# Designing a minibinder for the Bacteroidales MobA protein

Target, MobA from Bacteroidales: MKTRKHNTAVSRSAVIKFRCSVGEKKIIGQQAAASGKNLSEFCRGQALHGKIYAARKLSSEEKQYFILLKSHNLGFTRITNLIKARDPELYREIRVFLAESKALYNRFF

Starting binder: GISEAERRRLQAIERFLLNFASFLSEVIRLLTKMLNNPEAGYSDDDKEAIREQRQKARELRATVRQRIAETREKLAQ

This is the structural model for those sequences.
């Protein structure tokens, strides 16, 4: 990381962008509002002054779980349409379960 | 009976459900191994989330197994 010791002007000329889920944005927005800050101010403050966490190395079991979820072939368009038509409650349960399983994985990333 | 076209559709449903039940069994196995890994460093909240997802997998697997049985009954007609 290069130092900024030659920058004597206080300006915020750089931009940091990131993507997050709709749910994550809502939570971050609520936290910003609770601290009396707009979203940008809150995120900047947390990045500069928050605790630094090293990226956690995934365990073998966590890697296998991710591979399992990625390898699952839910994209059977004909069969998923058939299940949706004949058993819409099961179709919904499957969709919700897979979304929640992927969300669980993302908590450990 | 059922028509040949309906038999083929029911067989496709049965194959999908069998594969999905197997997938759920593997999810249950891996989540259990994650919970039993002492070096994982999960918070109590993370462990509870893993247990909750494992329970949901067990419940969905029971539902899927019931639907497999129902599909097989239709195929036996």
């Amino acid at each position: 990381m290069k130092t900024r010791k030659h920058n004597t002007a206080v300006s915020r000329s750089a931009v940091i962008k990131f993507r997050c889920s709709v749910g994550e944005k809502k939570i971050i927005g609520q936290q910003a509002a609770a601290s009396g800050k707009n979203l940008s101010e809150f995120c900047r403050g947390q990045a500069l002054h928050g605790k630094i966490y090293a990226a956690r190395k995934l365990s073998s079991e966590e890697k296998q779980y991710f591979i399992l979820l990625k390898s699952h072939n839910l994209g059977f368009t004909r069969i998923t349409n058939l299940i949706k038509a004949r058993d819409p409650e099961l179709y919904r349960e499957i969709r919700v379960f897979l979304a929640e399983s992927k969300a669980l994985y993302n908590r450990f990333f | 009976g059922i028509s040949e076209a309906e038999r083929r559709r029911l067989q496709a449903i049965e194959r999908f459900l069998l594969n999905f039940a197997s997938f759920l069994s593997e999810v249950i196995r891996l989540l259990t191994k994650m919970l039993n890994n002492p070096e994982a460093g999960y918070s109590d909240d993370d462990k509870e989330a893993i247990r909750e997802q494992r329970q949901k997998a067990r419940e969905l697997r029971a539902t899927v197994r019931q639907r497999i049985a129902e599909t097989r009954e239709k195929l036996a007609q």

All structures and binding changes described here are computational predictions, not experimental observations.

## Trial 1

Is predicted binding lost with p.Ile13Arg + p.Lys56Met in the starting binder?

Prediction: Yes, it declines sharply. The best design so far, called the template, remains the starting binder.

Binder Ile13 originally lies against target Leu82 and Arg86, while binder Lys56 touches target Phe97 and forms a salt bridge with Glu100. The variant cannot be placed reliably on MobA. Plausibly, the new arginine repels Arg86, and methionine forfeits the salt bridge.

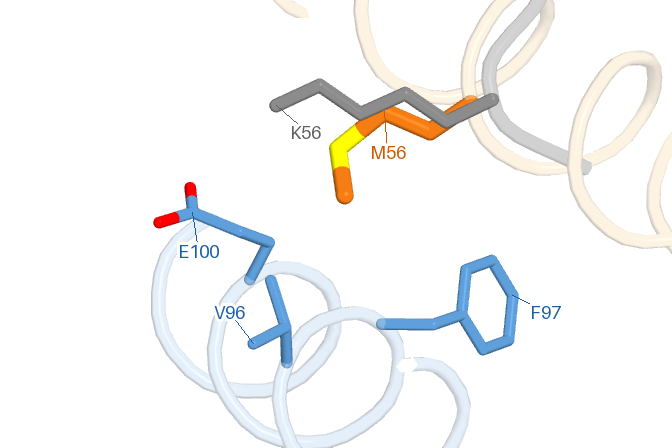
Binder p.Lys56Met near target Phe97 and Glu100, with the old side chain gray, the new one orange and target residues blue. Throughout, dashed lines are the polar contacts of just the one model drawn; the text counts only contacts that most of the models share.

## Trial 2

Is the predicted effect of p.Leu24Trp + p.Gln53Glu on affinity enhancing, neutral or detrimental?

Prediction: Strongly detrimental. The template stays.

Binder Leu24 and Gln53 both rest on target Phe97, and Gln53 also touches target Glu100 and Leu104 and hydrogen-bonds to Ser101. No dependable complex emerges for the variant. Tryptophan may crowd Phe97, or the new glutamate may repel Glu100.

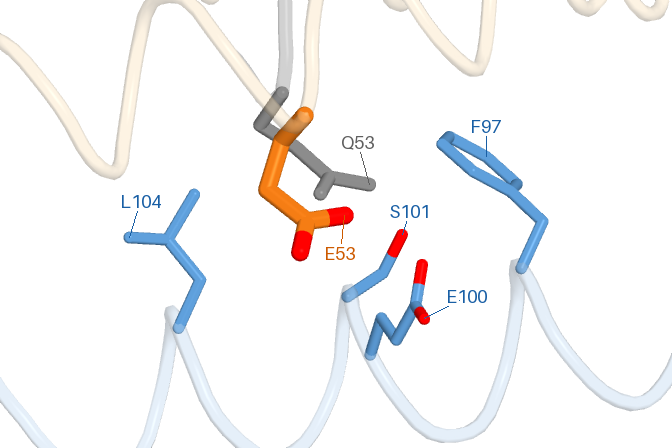
Binder p.Gln53Glu among target Phe97, Glu100, Ser101 and Leu104.

## Trial 3

What is the verdict on p.Glu26Leu + p.Lys33His + p.Arg67Tyr: tighter, looser or the same modelled binding?

Prediction: Looser. None is kept.

Binder positions 26 and 33 retain their respective target partners, Leu68 and Glu61. Binder Tyr67 leans on target Asp87 and Leu90 but cannot reproduce arginine's salt bridge to Asp87. That loss is a likely contributor, although binder Phe16 and Lys56 also lose contact with target Ile94 and Phe97, respectively.

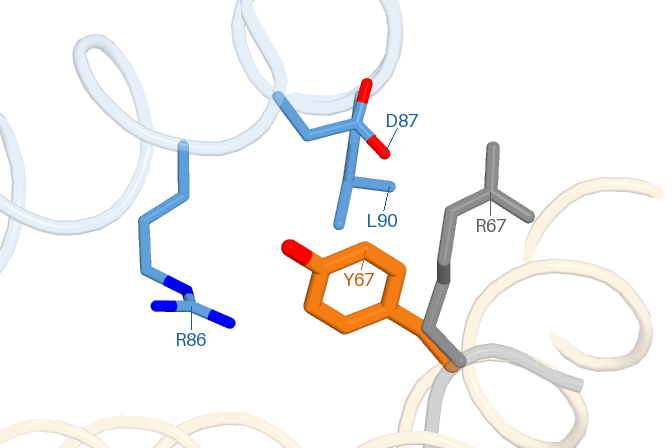
Binder p.Arg67Tyr beside target Arg86, Asp87 and Leu90.

## Trial 4

Were the binder to carry p.Leu10Ser + p.Phe23Leu, how would it fare relative to the template?

Prediction: Likely far worse. The template stands.

Binder Phe23 nestles among target Leu68, Leu69, His72 and Leu98. The smaller leucine reaches only Leu68 and His72, perhaps underfilling this largely hydrophobic site. Binder Ser10 hydrogen-bonds to target Arg86, which Leu10 only grazes, but binder Lys74 now sits near that same positive charge. Either substitution could be responsible.

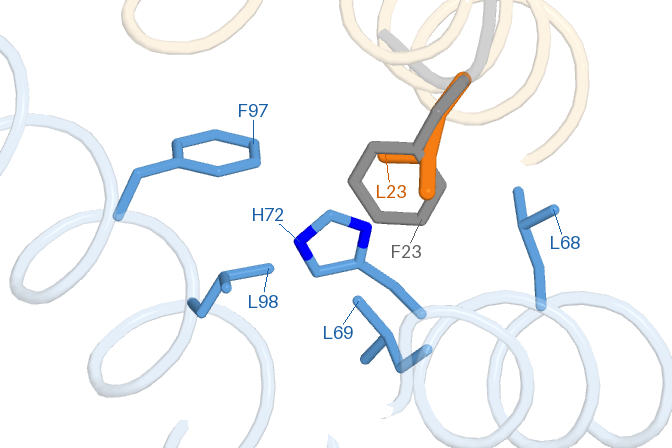
Binder p.Phe23Leu among target Leu68, Leu69, His72 and Leu98.

## Trial 5

Would the p.Arg9Gln + p.Phe20Pro + p.Met34Ile variant be expected to bind more weakly than the template, or more strongly?

Prediction: More weakly, most likely. All are dropped.

Binder Gln9 replaces a like-charge encounter with target Arg86 with a hydrogen bond. Binder Pro20 keeps target Ile94 but trades His72 for Phe76, and binder Ile34 trades target Tyr65 for Phe109. Proline may distort the first helix, which would fit binder Glu6 losing its salt bridge to Arg86 and binder Phe16 losing hydrophobic contacts.

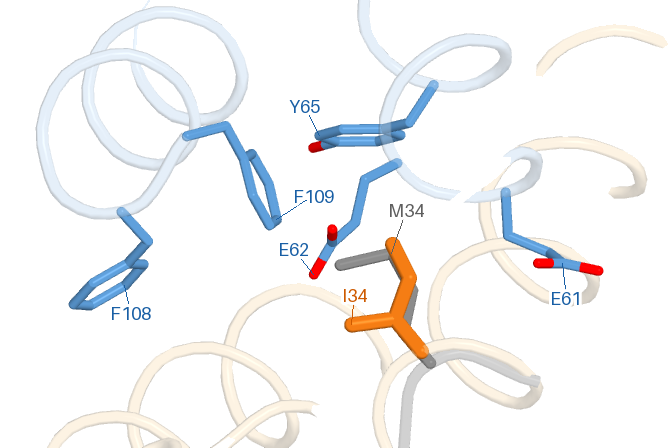
Binder p.Met34Ile near target Glu61, Glu62, Tyr65 and Phe109.

## Trial 6

Does p.Leu24Arg + p.Glu26Pro + p.Asp46Asn disrupt the modelled association with MobA?

Prediction: No, association is essentially unaffected. The template is retained.

Binder Arg24 gives up target Phe97, and binder Pro26 only skims target Leu68. Binder Asn46 stays against target Phe108, with a hydrogen bond replacing the salt bridge to Arg107. Binder Phe20 and Phe23 now reach Phe97, which may offset these losses.

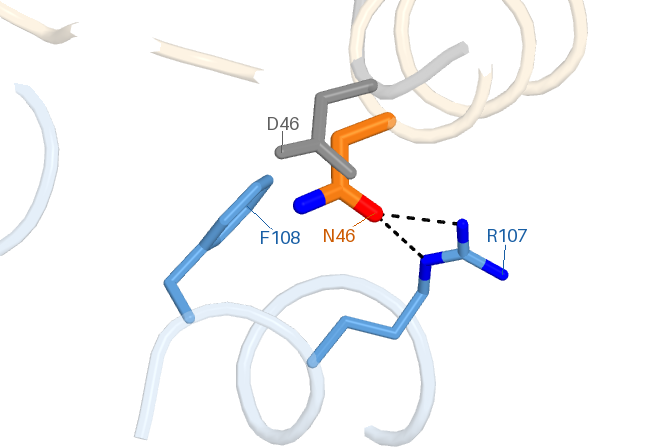
Binder p.Asp46Asn beside target Arg107 and Phe108.

## Trial 7

Is predicted binding lost with p.Leu17Val + p.Leu60Ile + p.Thr63Ile?

Prediction: Yes, it falls steeply. Nothing carries forward.

In the template, binder Leu60 meets target Phe97, binder Leu17 and Thr63 brush target Leu90, and Thr63 also grazes target Glu93. The variant has no trustworthy docked arrangement, so its contacts offer no explanation. Valine and isoleucine branch close to the backbone and may suit these helices less well than leucine.

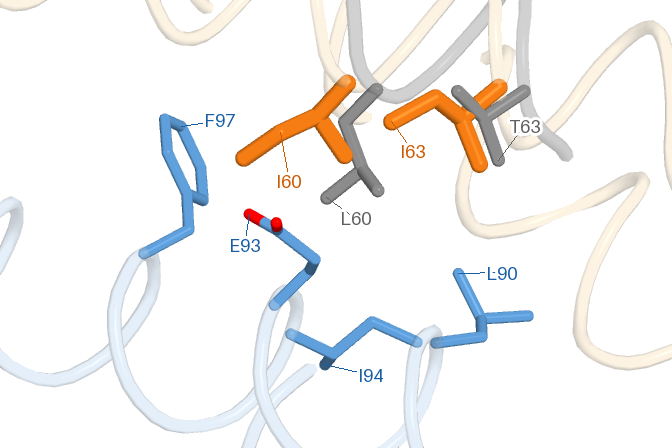
Binder p.Leu60Ile + p.Thr63Ile near target Leu90, Glu93, Ile94 and Phe97.

## Trial 8

How does p.Leu10Asp + p.Ile50Val affect computed affinity: is it enhancing, neutral or detrimental?

Prediction: Highly detrimental. The template is unchanged.

Binder Val50 preserves the contact with target Phe108. Binder Asp10 gains a salt bridge to target Arg86, but binder Glu6 loses its own, and binder Lys74 approaches that arginine. The backbone hydrogen bond from binder Ala40 to target Arg56 also disappears. Together with trial 4, this suggests that polar replacements for Leu10 are costly, though neither is tested alone.

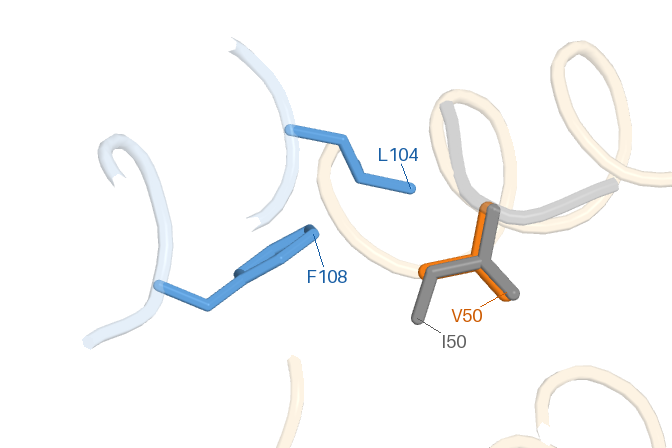
Binder p.Ile50Val beside target Leu104 and Phe108.

## Trial 9

What is the verdict on p.Arg9Trp + p.Lys56Arg: tighter, looser or the same predicted binding?

Prediction: Tighter. Both substitutions enter the template.

Binder Trp9 keeps target Leu82 and lies against Arg86, plausibly turning charge repulsion into a favorable meeting of ring and cation. Binder Arg56 maintains the salt bridge to target Glu100, resting against that residue more than Phe97. Binder Ala49 also gains contact with target Arg107.

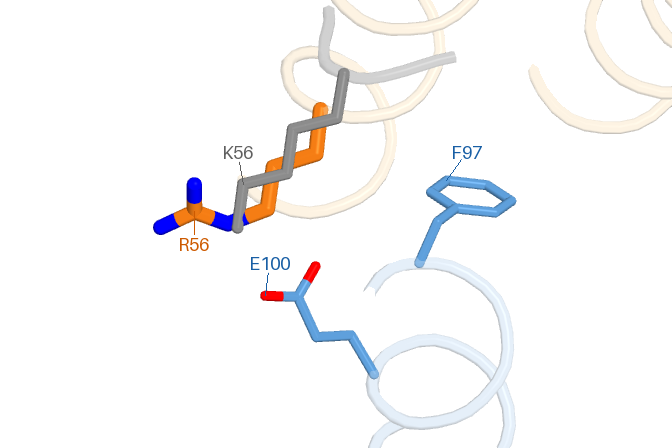
Binder p.Lys56Arg beside target Phe97 and Glu100.

## Trial 10

Were the binder to carry p.Phe23Lys + p.Gln53Ser, how would it compare with the new template?

Prediction: Likely much worse. Neither is adopted.

Of phenylalanine's target partners, binder Lys23 keeps only Leu68, and it brings a charge to a mostly nonpolar site. The short binder Ser53 loses the hydrogen bond to target Ser101 and scarcely reaches Phe97 or Leu104. Both substitutions probably leave the interface poorly filled.

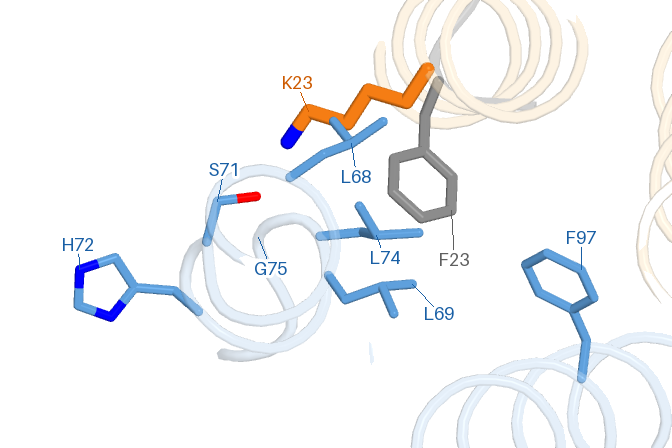
Binder p.Phe23Lys near target Leu68, Leu69 and His72.

## Trial 11

Would p.Val27Thr + p.Asp46Glu + p.Gln53His make expected binding weaker than the template's, or stronger?

Prediction: Stronger, most likely. All three join the template.

Binder His53 preserves glutamine's contacts and fits against target Ser101 as well as hydrogen-bonding to it. Binder Thr27 eases away from target Leu68, while binder Glu46 keeps target Phe108 but loses the Arg107 salt bridge. Elsewhere, binder Phe20 and Phe23 gain target Phe76, and binder Trp9 exchanges its nonpolar contact with target Leu82 for a hydrogen bond to that residue's backbone. Histidine's polar ring and these shifts may outweigh the losses.

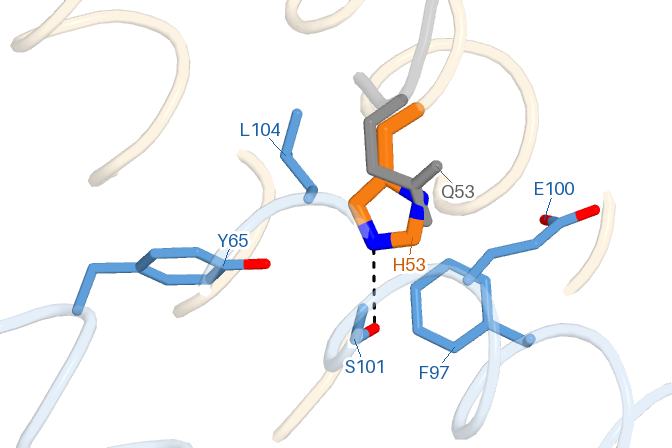
Binder p.Gln53His among target Phe97, Glu100, Ser101 and Leu104.

## Trial 12

Does p.Trp9Arg + p.Glu46Asp disrupt the computed association?

Prediction: Yes, severely. The template keeps Trp9 and Glu46.

Binder Asp46 recovers the salt bridge to target Arg107, but binder Arg9 loses the hydrogen bond to the target Leu82 backbone and hardly meets Arg86. Read alongside trial 9, this suggests that the aromatic residue matters more than the restored salt bridge.

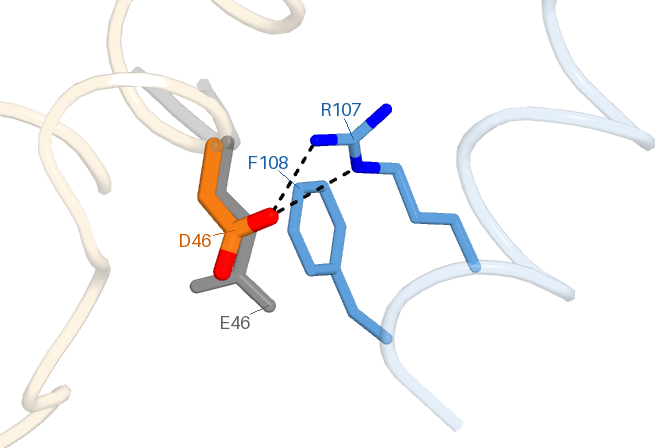
Binder p.Glu46Asp beside target Arg107 and Phe108.

## Trial 13

Is modelled binding lost with p.Phe16Ala + p.Lys74Arg?

Prediction: No, it is roughly preserved. The template stays.

Binder Phe16 touches target Phe76, Ile79, Thr80 and Ile94, whereas alanine keeps only Ile79. Binder position 74, previously without a stable partner, now puts positive charge near target Arg86. The ring at position 16 appears dispensable, perhaps because neighbors compensate: binder Leu17, for example, gains target Ile83.

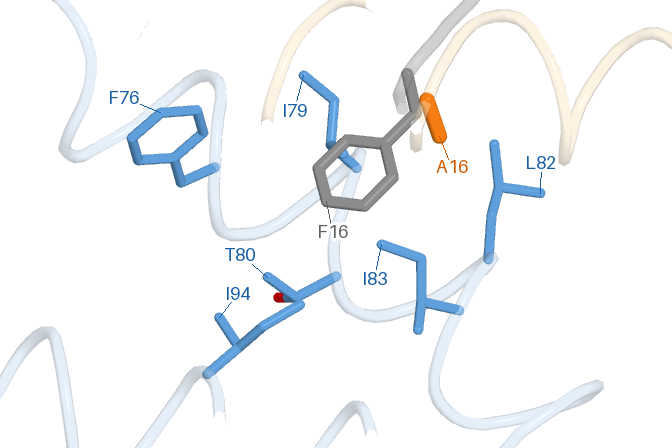
Binder p.Phe16Ala among target Phe76, Ile79, Thr80 and Ile94.

## Trial 14

Is p.Trp9Tyr + p.Phe16Glu enhancing, neutral or detrimental for predicted affinity?

Prediction: Enhancing. This variant becomes the template.

Binder Tyr9 retains the hydrogen bond to the target Leu82 backbone and rests against both Leu82 and Arg86. Binder Glu16 lies along target Arg78, Ile79 and Leu82, forming a new salt bridge with Arg78. Binder Ala12 gains Leu82, and binder Leu17 and Phe20 gain Ile79. The charge pair and a closer fit of the first helix may both contribute.

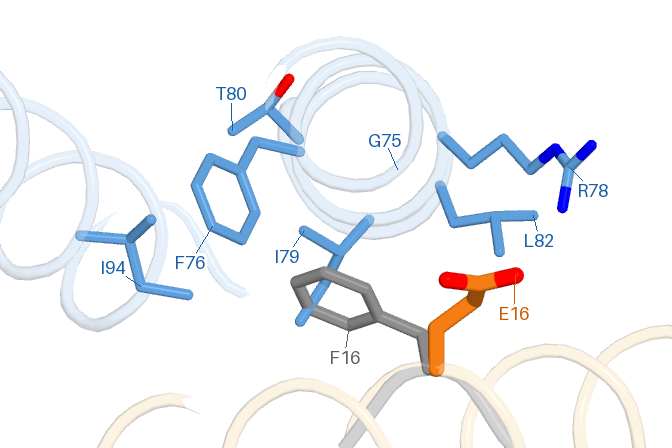
Binder p.Phe16Glu near target Arg78, Ile79 and Leu82.

## Trial 15

What is the verdict on p.Tyr42Trp + p.Arg67Gln: tighter, looser or the same computed binding?

Prediction: Looser. Both are discarded.

In the binder's loop, Trp42 spreads across target Arg56, Glu62, Phe108 and Phe109 but lacks tyrosine's hydrogen bond to Glu62. Binder Gln67 loses the salt bridge to target Asp87, echoing trial 3. Broader contact apparently fails to repay these polar interactions.

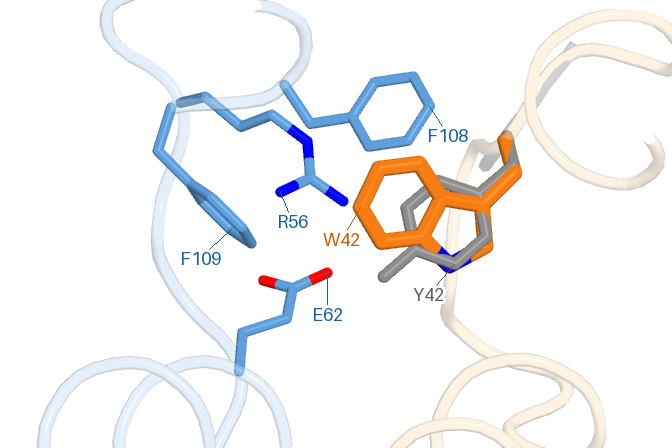
Binder p.Tyr42Trp among target Arg56, Glu62, Phe108 and Phe109.

## Trial 16

Were the binder to carry p.Ile50Leu + p.His53Phe + p.Arg56Lys, how would it fare relative to the template?

Prediction: Likely worse. The template holds.

Binder Leu50 adds target Leu104 to its Phe108 contact. Binder Lys56 keeps the salt bridge to target Glu100 but loses Phe97. Binder Phe53 touches the same residues as histidine yet cannot hydrogen-bond to target Ser101, suggesting that a ring alone is insufficient here.

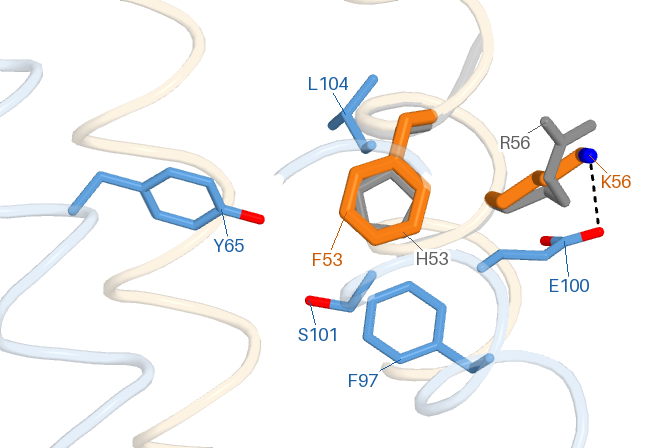
Binder p.His53Phe + p.Arg56Lys near target Phe97, Glu100, Ser101 and Leu104.

## What MobA wants from a binder

The best design overall comes from trial 14 and is predicted to bind far better than the starting binder. It carries p.Arg9Tyr + p.Phe16Glu + p.Val27Thr + p.Asp46Glu + p.Gln53His + p.Lys56Arg.

Final binder: GISEAERRYLQAIERELLNFASFLSETIRLLTKMLNNPEAGYSDDEKEAIREHRQRARELRATVRQRIAETREKLAQ

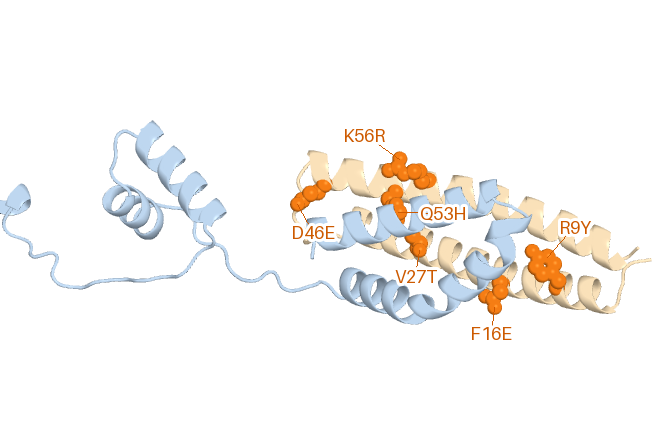
The final complex, with the target pale blue, the binder pale orange and side chains that differ from the start as orange spheres.

Because substitutions come in groups, preferences at single positions are inferences. On the binder's first helix, the predictions favor an aromatic hydrogen-bond donor at position 9, against target Leu82 and Arg86, with glutamate at 16 facing target Arg78. Binder Phe20 and Phe23 cover the hydrophobic surface that includes target Leu68, Phe76, Ile79 and Leu98.

In the loop and second helix, they favor specific polar partners: binder Tyr42 for target Glu62, binder His53 for target Ser101, and binder Arg56 and Arg67 for target Glu100 and Asp87. Binder Ile50 and Leu60 supply nonpolar contact with target Phe108 and Phe97.

The predictions argue against positive charge at binder positions 9 and 13, polar residues at 10, proline at 20, and smaller or charged residues at 23. They also disfavor giving up the hydrogen bond at 53 or the salt bridge at 67, even when the variant gains contacts elsewhere.